Interviewer: A lone tryptophan sits among the helix and strand residues of this site on a DUF6508 domain-containing protein from Evansella.

The target sequence is: MKNIKEVISYLKYFEDEYRTFYHWDPHERSSEGNIKLSYPKYDDRLNCFINAIYKSGLLMDDYAAHYKGGFTGLTPEKISAADIKELRGMLTFIIRAERFSEGSWAHAAKDKLFYYILKRLNELYKKKK

The starting minibinder, 71 residues long, is: GKSGRVFAVVIRKVKENFYVAEVYEITPGSAKLKMEARFNVLPGFTEKEIFADVFMRAKRHFLENFGDEIN

The two are predicted to dock like this:
Amino acid sequence: MKNIKEVISYLKYFEDEYRTFYHWDPHERSSEGNIKLSYPKYDDRLNCFINAIYKSGLLMDDYAAHYKGGFTGLTPEKISAADIKELRGMLTFIIRAERFSEGSWAHAAKDKLFYYILKRLNELYKKKK
Amino acid sequence: GKSGRVFAVVIRKVKENFYVAEVYEITPGSAKLKMEARFNVLPGFTEKEIFADVFMRAKRHFLENFGDEIN
Repeated sequence: MKNIKEVISYLKYFEDEYRTFYHWDPHERSSEGNIKLSYPKYDDRLNCFINAIYKSGLLMDDYAAHYKGGFTGLTPEKISAADIKELRGMLTFIIRAERFSEGSWAHAAKDKLFYYILKRLNELYKKKK
Repeated sequence: GKSGRVFAVVIRKVKENFYVAEVYEITPGSAKLKMEARFNVLPGFTEKEIFADVFMRAKRHFLENFGDEIN
């Protein structure tokens, strides 16, 4: 795995409780009857974080073999106890969830799921020295 | 869908990992825009994978928003 320190450096970004991670551009319907769908406009740093995750090699194709809990299973207690494979599975689940529920990355940022995952990753990274 | 109505999806890259899908209704001599959708795309997908992903997501939203009209 590469650039783990860069990924972990986002702890400060996600720790900030007053930070705006995204906003919804609203749904619009024109007078002609066509629609422009709402979508989550992500903060540029959040997009950089997603790219850093990809470049790190933390994502795994078989993530469901290691984590099956969905969003409801992503509690601080479960995350803080995860081993590296389960943690990578949790992270991959969140990253891929955007395809099926736009705004999943924003949810993870707002509810501190990325923060808790990075905090646990940092603990595991330090132990592997 | 109930009628021989034809829809086309035009997909274009706006910037790295950000794509727009436009759904048009096609009639003889005309293409009328019905829906525009903007998608954040996972890093690391090939262009083929991105098109499949964006097409699937656009189709899902289109059916959710226009399914009653096209049955």

How do they meet?

Designer: The binder's third strand pairs with target Ile35 and Leu37, the following loop reaches target Trp105, and its helix lies against target Arg99 and Glu102. Every structure and outcome here is computed, and none is measured.

Interviewer: What impact does the first round's pair of binder swaps, p.Leu33Phe/p.Arg38Trp, have?

Designer: Leu33 grazes target Asn34. Arg38 salt-bridges target Asp25, hydrogen-bonds to Leu37's backbone and lies against Lys36 and Tyr39. Predicted binding strength decreases. Phe33 rests on Asn34, but Trp38 keeps only Tyr39, and binder Met35 and Asn40 also lose contacts, probably outweighing that gain.

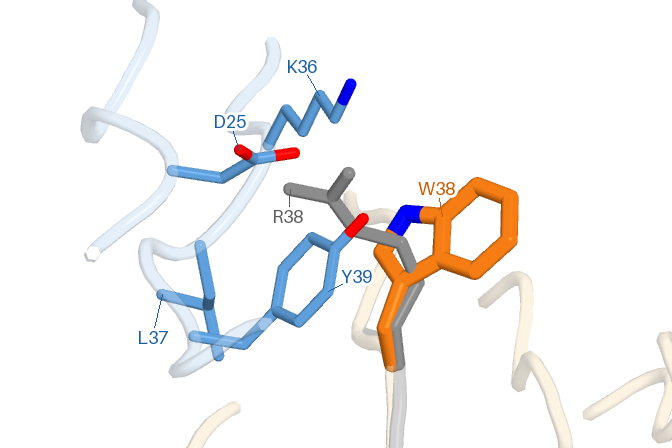
The swap p.Arg38Trp, old side chain gray and new orange, with target Asp25, Lys36, Leu37 and Tyr39 in blue. Dashes in these pictures mark polar contacts in a single prediction; the description keeps to bonds found in a majority of the models.

Interviewer: Weaker or stronger with p.Leu33Asn/p.Arg57Lys?

Designer: Leu33 brushes target Asn34, while Arg57 bonds to the backbone of target Glu98 and Arg99 and salt-bridges Glu102. Much weaker, by prediction, with no reliable placement. Lysine may be unable to reproduce arginine's spread of hydrogen bonds, though either swap could be responsible.

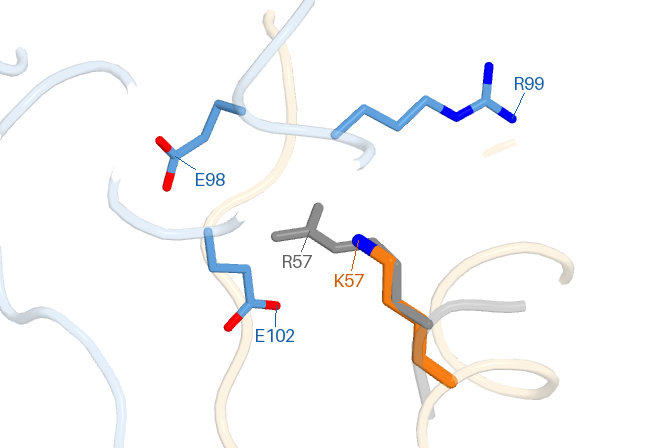
The swap p.Arg57Lys with target Glu98, Arg99 and Glu102.

Interviewer: Explain what p.Lys32Tyr/p.Met56Ser does.

Designer: Lys32 skims target Glu32, and Met56 rests on target Phe100. Modelled binding is essentially unchanged. Tyr32 only brushes target Glu32 and Asn34, Ser56 has no lasting contact, and binder Arg38 loses its polar bonds. Met56's packing appears dispensable.

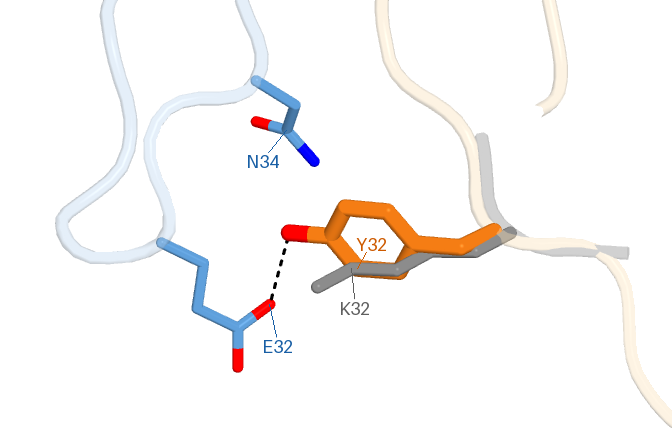
The swap p.Lys32Tyr with target Glu32 and Asn34.

Interviewer: Does p.Glu36Lys/p.Ala37Ser/p.Arg60Met strengthen binding?

Designer: Glu36 pairs with the target strand and salt-bridges its Lys36, Ala37 touches target Leu37, and Arg60 meets target Phe100 and Glu102. No, predicted binding gets far weaker, without a dependable pose. Removing salt bridges and putting lysine beside lysine are plausible causes.

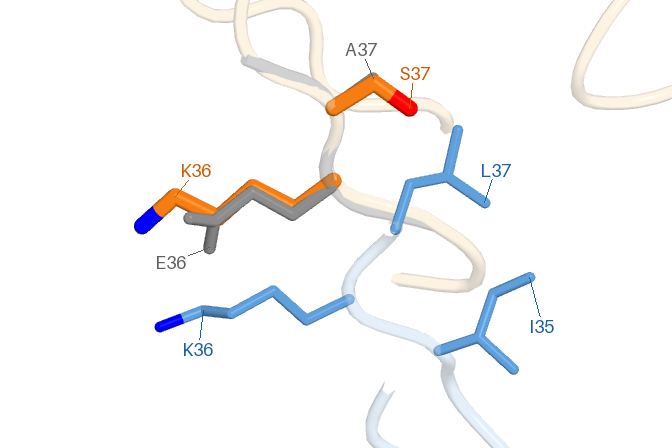
The swaps p.Glu36Lys/p.Ala37Ser with target Ile35, Lys36 and Leu37.

Interviewer: Identify the impact of p.Ala37Val/p.Asp53Tyr/p.Arg60Gln.

Designer: Ala37 sits against target Leu37, while Asp53 and Arg60 salt-bridge target Arg99 and Glu102, respectively. Computed binding strength decreases sharply, and the arrangement becomes uncertain. Losing those charge pairs probably hurts, and valine may crowd the strand.

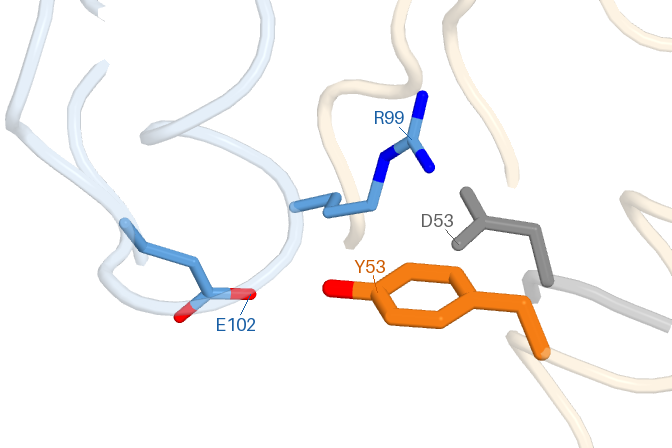
The swap p.Asp53Tyr with target Arg99 and Glu102.

Interviewer: Weaker or stronger with p.Glu16Lys/p.Glu64Lys?

Designer: Neither glutamate has a steady target partner. Stronger, in the prediction, so this becomes the current lead. Lys16 just grazes target Asn51, Lys64 makes no lasting contact, and binder Arg38 loses several. The contacts don't explain the gain.

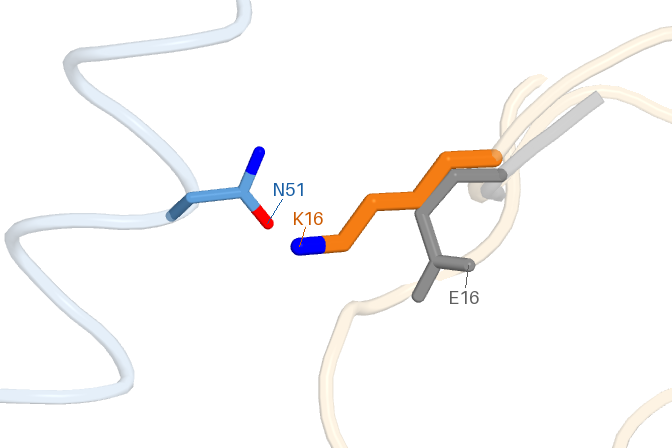
The swap p.Glu16Lys with target Asn51.

Interviewer: What does p.Asn17Gln/p.Asn65His do to that lead?

Designer: Asn17 hydrogen-bonds to target Asn51, and Asn65 touches target Ile35. Expected binding is about unchanged, so neither swap stays. Gln17 loses the bond, His65 adds target Leu37, and binder Arg38 recovers its contacts, perhaps an even trade.

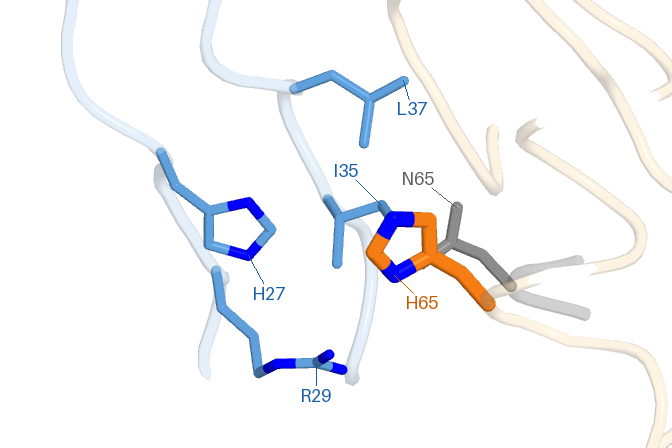
The swap p.Asn65His with target His27, Arg29, Ile35 and Leu37.

Interviewer: Does p.Leu33Glu/p.Met35Asn strengthen binding?

Designer: Leu33 lightly touches target Asn34, and Met35 leans on target Leu37. No, modelled binding gets much weaker, with no trustworthy pose. Polar replacements probably suit this partly hydrophobic stretch poorly.

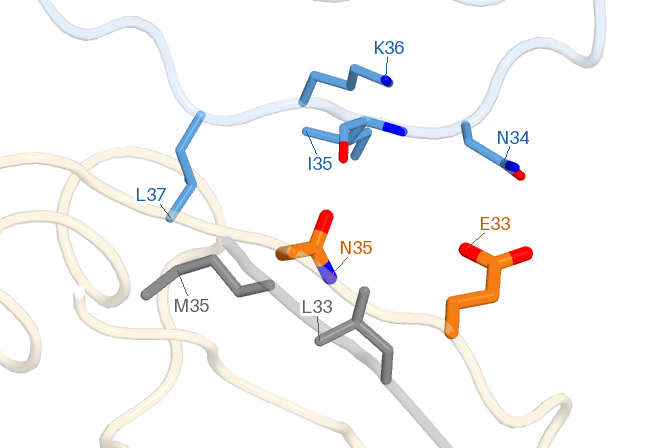
The swaps p.Leu33Glu/p.Met35Asn with target Asn34, Ile35, Lys36 and Leu37.

Interviewer: What is the impact of p.Glu22Arg/p.Arg38Tyr/p.Asn65His?

Designer: Glu22 has no steady partner, Arg38 touches target Tyr39 near the like-charged Lys36, and Asn65 meets target Ile35. Predicted strength is largely unaffected, and the lead stands. Arg22 stays free, Tyr38 lies against target Lys36 and Tyr39, and His65 adds target Leu37, without evident benefit.

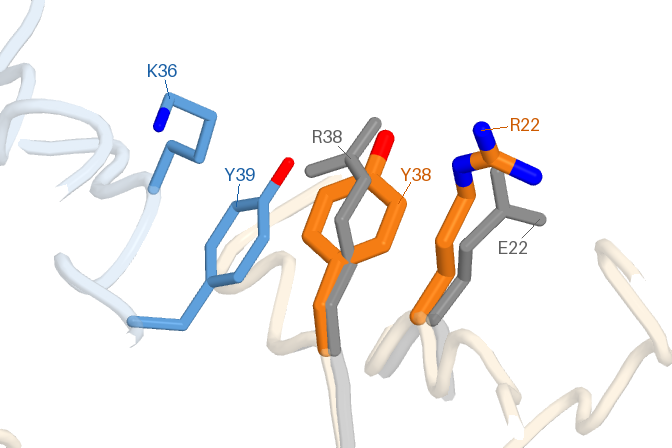
The swaps p.Glu22Arg/p.Arg38Tyr with target Lys36 and Tyr39.

Interviewer: Weaker or stronger with p.Lys34Ser/p.Phe39Val?

Designer: Lys34 shares a backbone hydrogen bond with target Ile35, and Phe39 presses on target Glu102. Far weaker, as modelled, with the placement unresolved. Serine can still make backbone bonds, so I suspect the missing ring, though the swaps aren't separated.

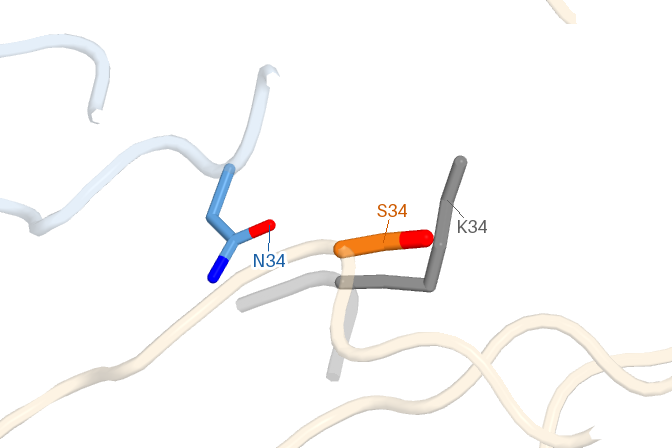
The swap p.Lys34Ser with target Asn34.

Interviewer: Explain the effect of p.Lys34Arg/p.Asn40Gln/p.Asn65Ala.

Designer: Lys34 and Asn65 contact target Ile35. Asn40 bonds to target Pro40's backbone and nestles against Tyr42 and Trp105. The combination severely impairs predicted binding, leaving no credible pose. Glutamine's extra length might misplace that bond, among other possible causes.

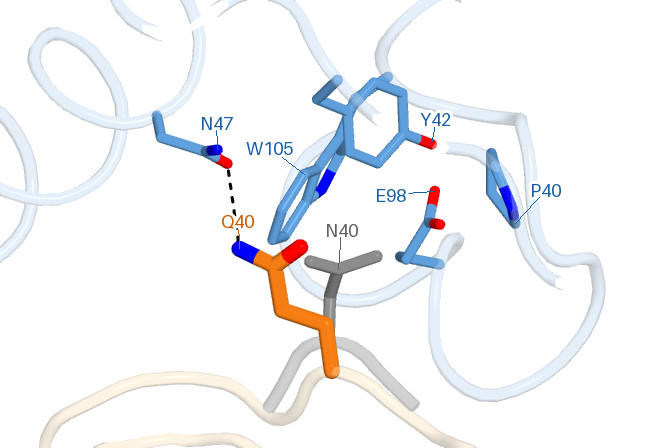
The swap p.Asn40Gln with target Pro40, Tyr42 and Trp105.

Interviewer: Does p.Leu42Phe/p.Arg60His strengthen binding?

Designer: Leu42 fits against target Ile95, Arg96 and Arg99. Arg60 bonds to target Arg99's backbone and salt-bridges Glu102. No, computed binding gets far weaker. Phe42 now touches target Leu59 and Ile95, His60 has no steady contact, and binder Arg57 loses its packing against Glu102. The grip around Arg99 seems to loosen.

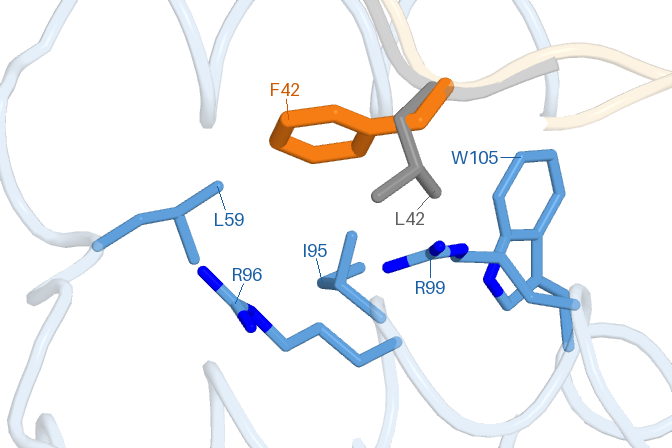
The swap p.Leu42Phe with target Leu59, Ile95, Arg96, Arg99 and Trp105.

Interviewer: Identify the impact of p.Asn17Gln/p.Phe45Met.

Designer: Asn17 hydrogen-bonds to target Asn51, and Phe45 rests on target Arg99. Predicted binding strength increases, making this the current lead. Gln17 keeps the bond, Met45 lacks steady target contact, and binder Arg38 regains its contacts. That recovery also accompanies Gln17 in an earlier, neutral round, so the cause is unclear.

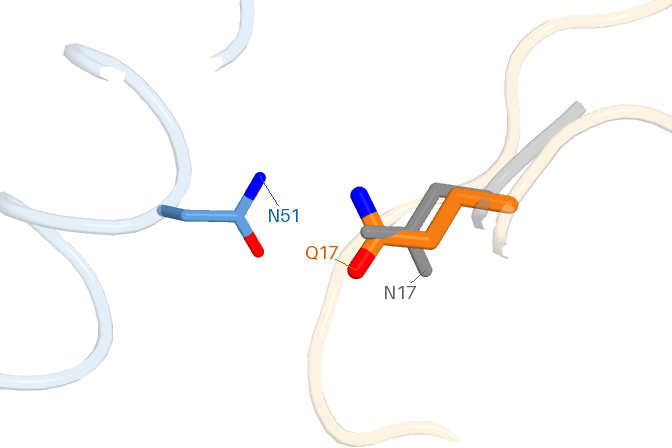
The swap p.Asn17Gln with target Asn51.

Interviewer: Weaker or stronger with p.Glu22Arg/p.Glu36Gln/p.Arg38Tyr?

Designer: Glu22 has no steady partner, Glu36 pairs with the target strand, and Arg38 contacts target Asp25, Lys36, Leu37 and Tyr39. Stronger, by prediction, and all three swaps join the lead. Arg22 stays free, Gln36 keeps the pairing, Tyr38 lies against target Lys36 and Tyr39, and binder Leu33 and Met35 gain packing. Relieving repulsion near Lys36 may help, but Arg22 and Tyr38 bring no gain in their earlier combination, so context seems to matter.

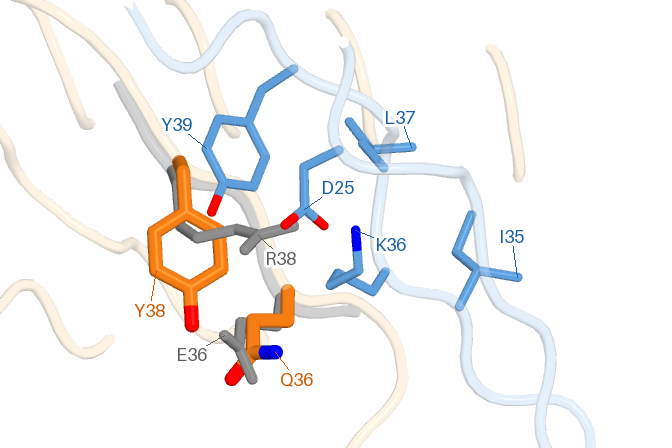
The swaps p.Glu36Gln/p.Arg38Tyr with target Asp25, Ile35, Lys36, Leu37 and Tyr39.

Interviewer: What does p.Arg57Glu/p.Phe66Ala do?

Designer: Arg57 holds target Glu98, Arg99 and Glu102, while Phe66 covers target Ile35. The pair greatly impairs modelled binding, and no convincing complex emerges. Glutamate probably repels Glu102, while alanine gives up hydrophobic packing.

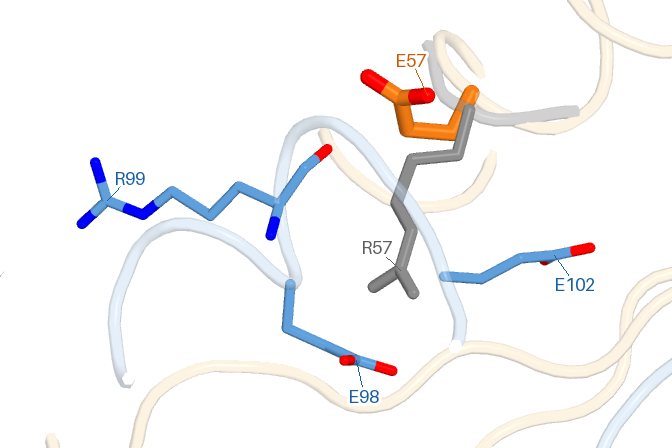
The swap p.Arg57Glu with target Glu98, Arg99 and Glu102.

Interviewer: Does p.Lys34Gln/p.Arg57Tyr strengthen binding?

Designer: Lys34 pairs with target Ile35's backbone, and Arg57 bonds to target Glu98, Arg99 and Glu102. No, expected binding gets much weaker, with an unreliable pose. Lysine, glutamate and tyrosine at binder position 57 all accompany large losses, suggesting a need for arginine, although none appears alone.

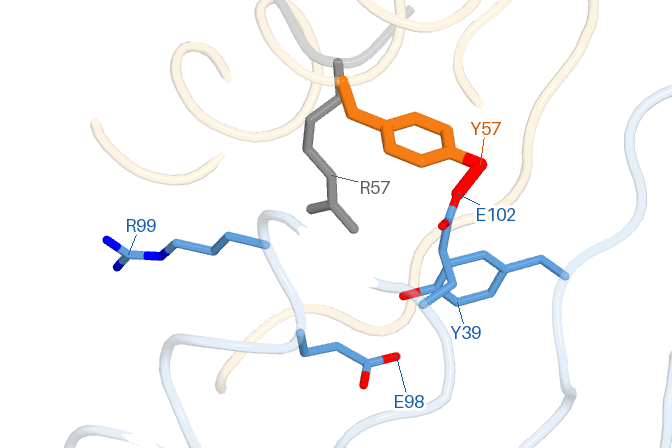
The swap p.Arg57Tyr with target Tyr39, Glu98, Arg99 and Glu102.

Interviewer: What impact does p.Leu33Ile/p.Asp53Lys have?

Designer: Leu33 rests on target Asn34, and Asp53 salt-bridges target Arg99. Predicted strength decreases steeply, leaving the binder's position uncertain. The likeliest reason is that lysine turns attraction to Arg99 into repulsion, though isoleucine may contribute.

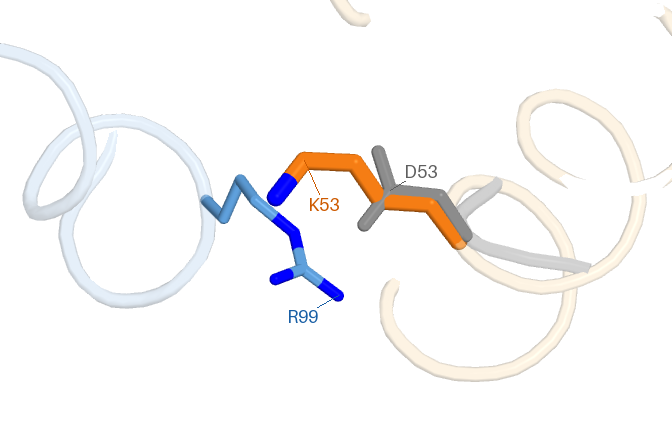
The swap p.Asp53Lys with target Arg99.

Interviewer: Weaker or stronger with p.Gln36Glu/p.Asn40His?

Designer: Gln36 pairs with target Ile35 and Leu37 and touches Lys36. Asn40 bonds to target Pro40 beside Tyr42 and Trp105. Neither, in the prediction, so the lead stays. Both replacements keep those contacts, suggesting that histidine can stand in for asparagine.

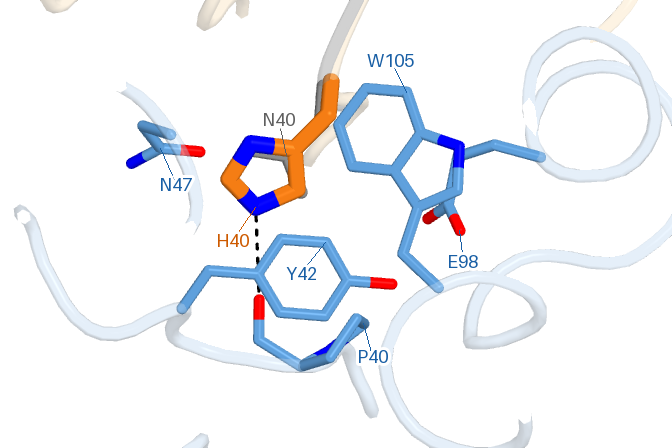
The swap p.Asn40His with target Pro40, Tyr42 and Trp105.

Interviewer: Explain what p.Phe39Gln/p.Asn40Leu does.

Designer: Phe39 lies against target Glu102, and Asn40 bonds to target Pro40's backbone. The pair badly impairs computed binding, with no dependable placement. Leucine's side chain cannot donate that bond, and losing the ring may add to the damage.

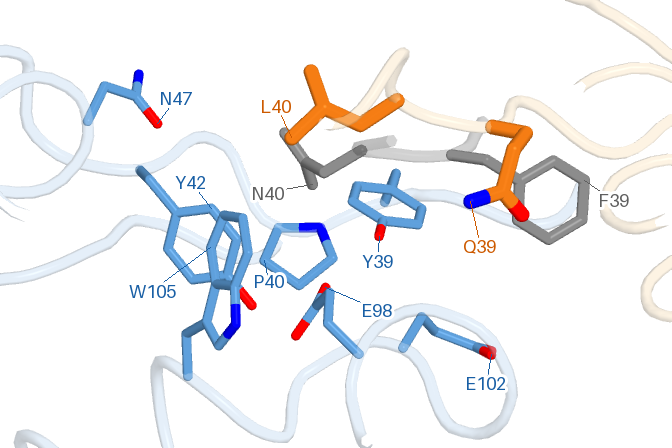
The swaps p.Phe39Gln/p.Asn40Leu with target Pro40, Tyr42, Glu102 and Trp105.

Interviewer: Which design comes out best?

Designer: The one carrying p.Glu16Lys/p.Asn17Gln/p.Glu22Arg/p.Glu36Gln/p.Arg38Tyr/p.Phe45Met/p.Glu64Lys. It is predicted to bind far better than the start, with a confidently modelled interface.

Its sequence is: GKSGRVFAVVIRKVKKQFYVARVYEITPGSAKLKMQAYFNVLPGMTEKEIFADVFMRAKRHFLKNFGDEIN

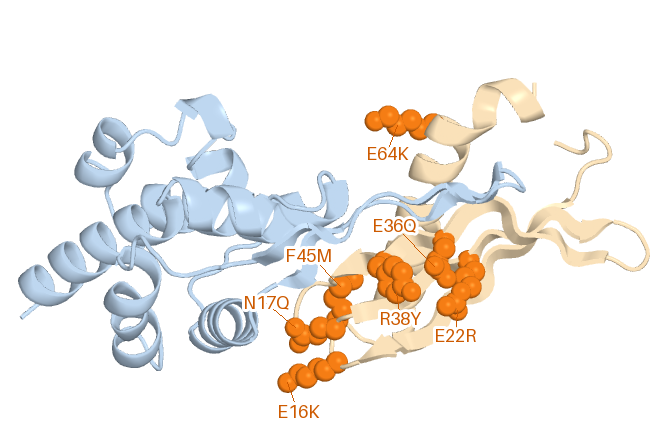
The whole final complex, target pale blue and binder pale orange, with side chains that differ from the start as orange spheres.

Interviewer: What does this target want from a binder?

Designer: The predictions favor a strand whose positions 34 and 36 pair by backbone with target Ile35 and Leu37, with hydrophobic cover from binder Met35, Ala37 and Phe66. On the binder, position 36 accepts glutamine or glutamate, 38 suits tyrosine or arginine, and 39 appears to prefer phenylalanine. Position 40 needs a donor such as asparagine or histidine for target Pro40, beside Trp105. Around target Arg99 and Glu102, they favor binder Leu42, a negative Asp53, and arginines at 57 and 60.

They disfavor removing or reversing those charges, making binder positions 33 and 35 both polar, and placing tryptophan at 38, glutamine or leucine at 40, or phenylalanine at 42. Because every round combines swaps, each single-position preference remains an inference.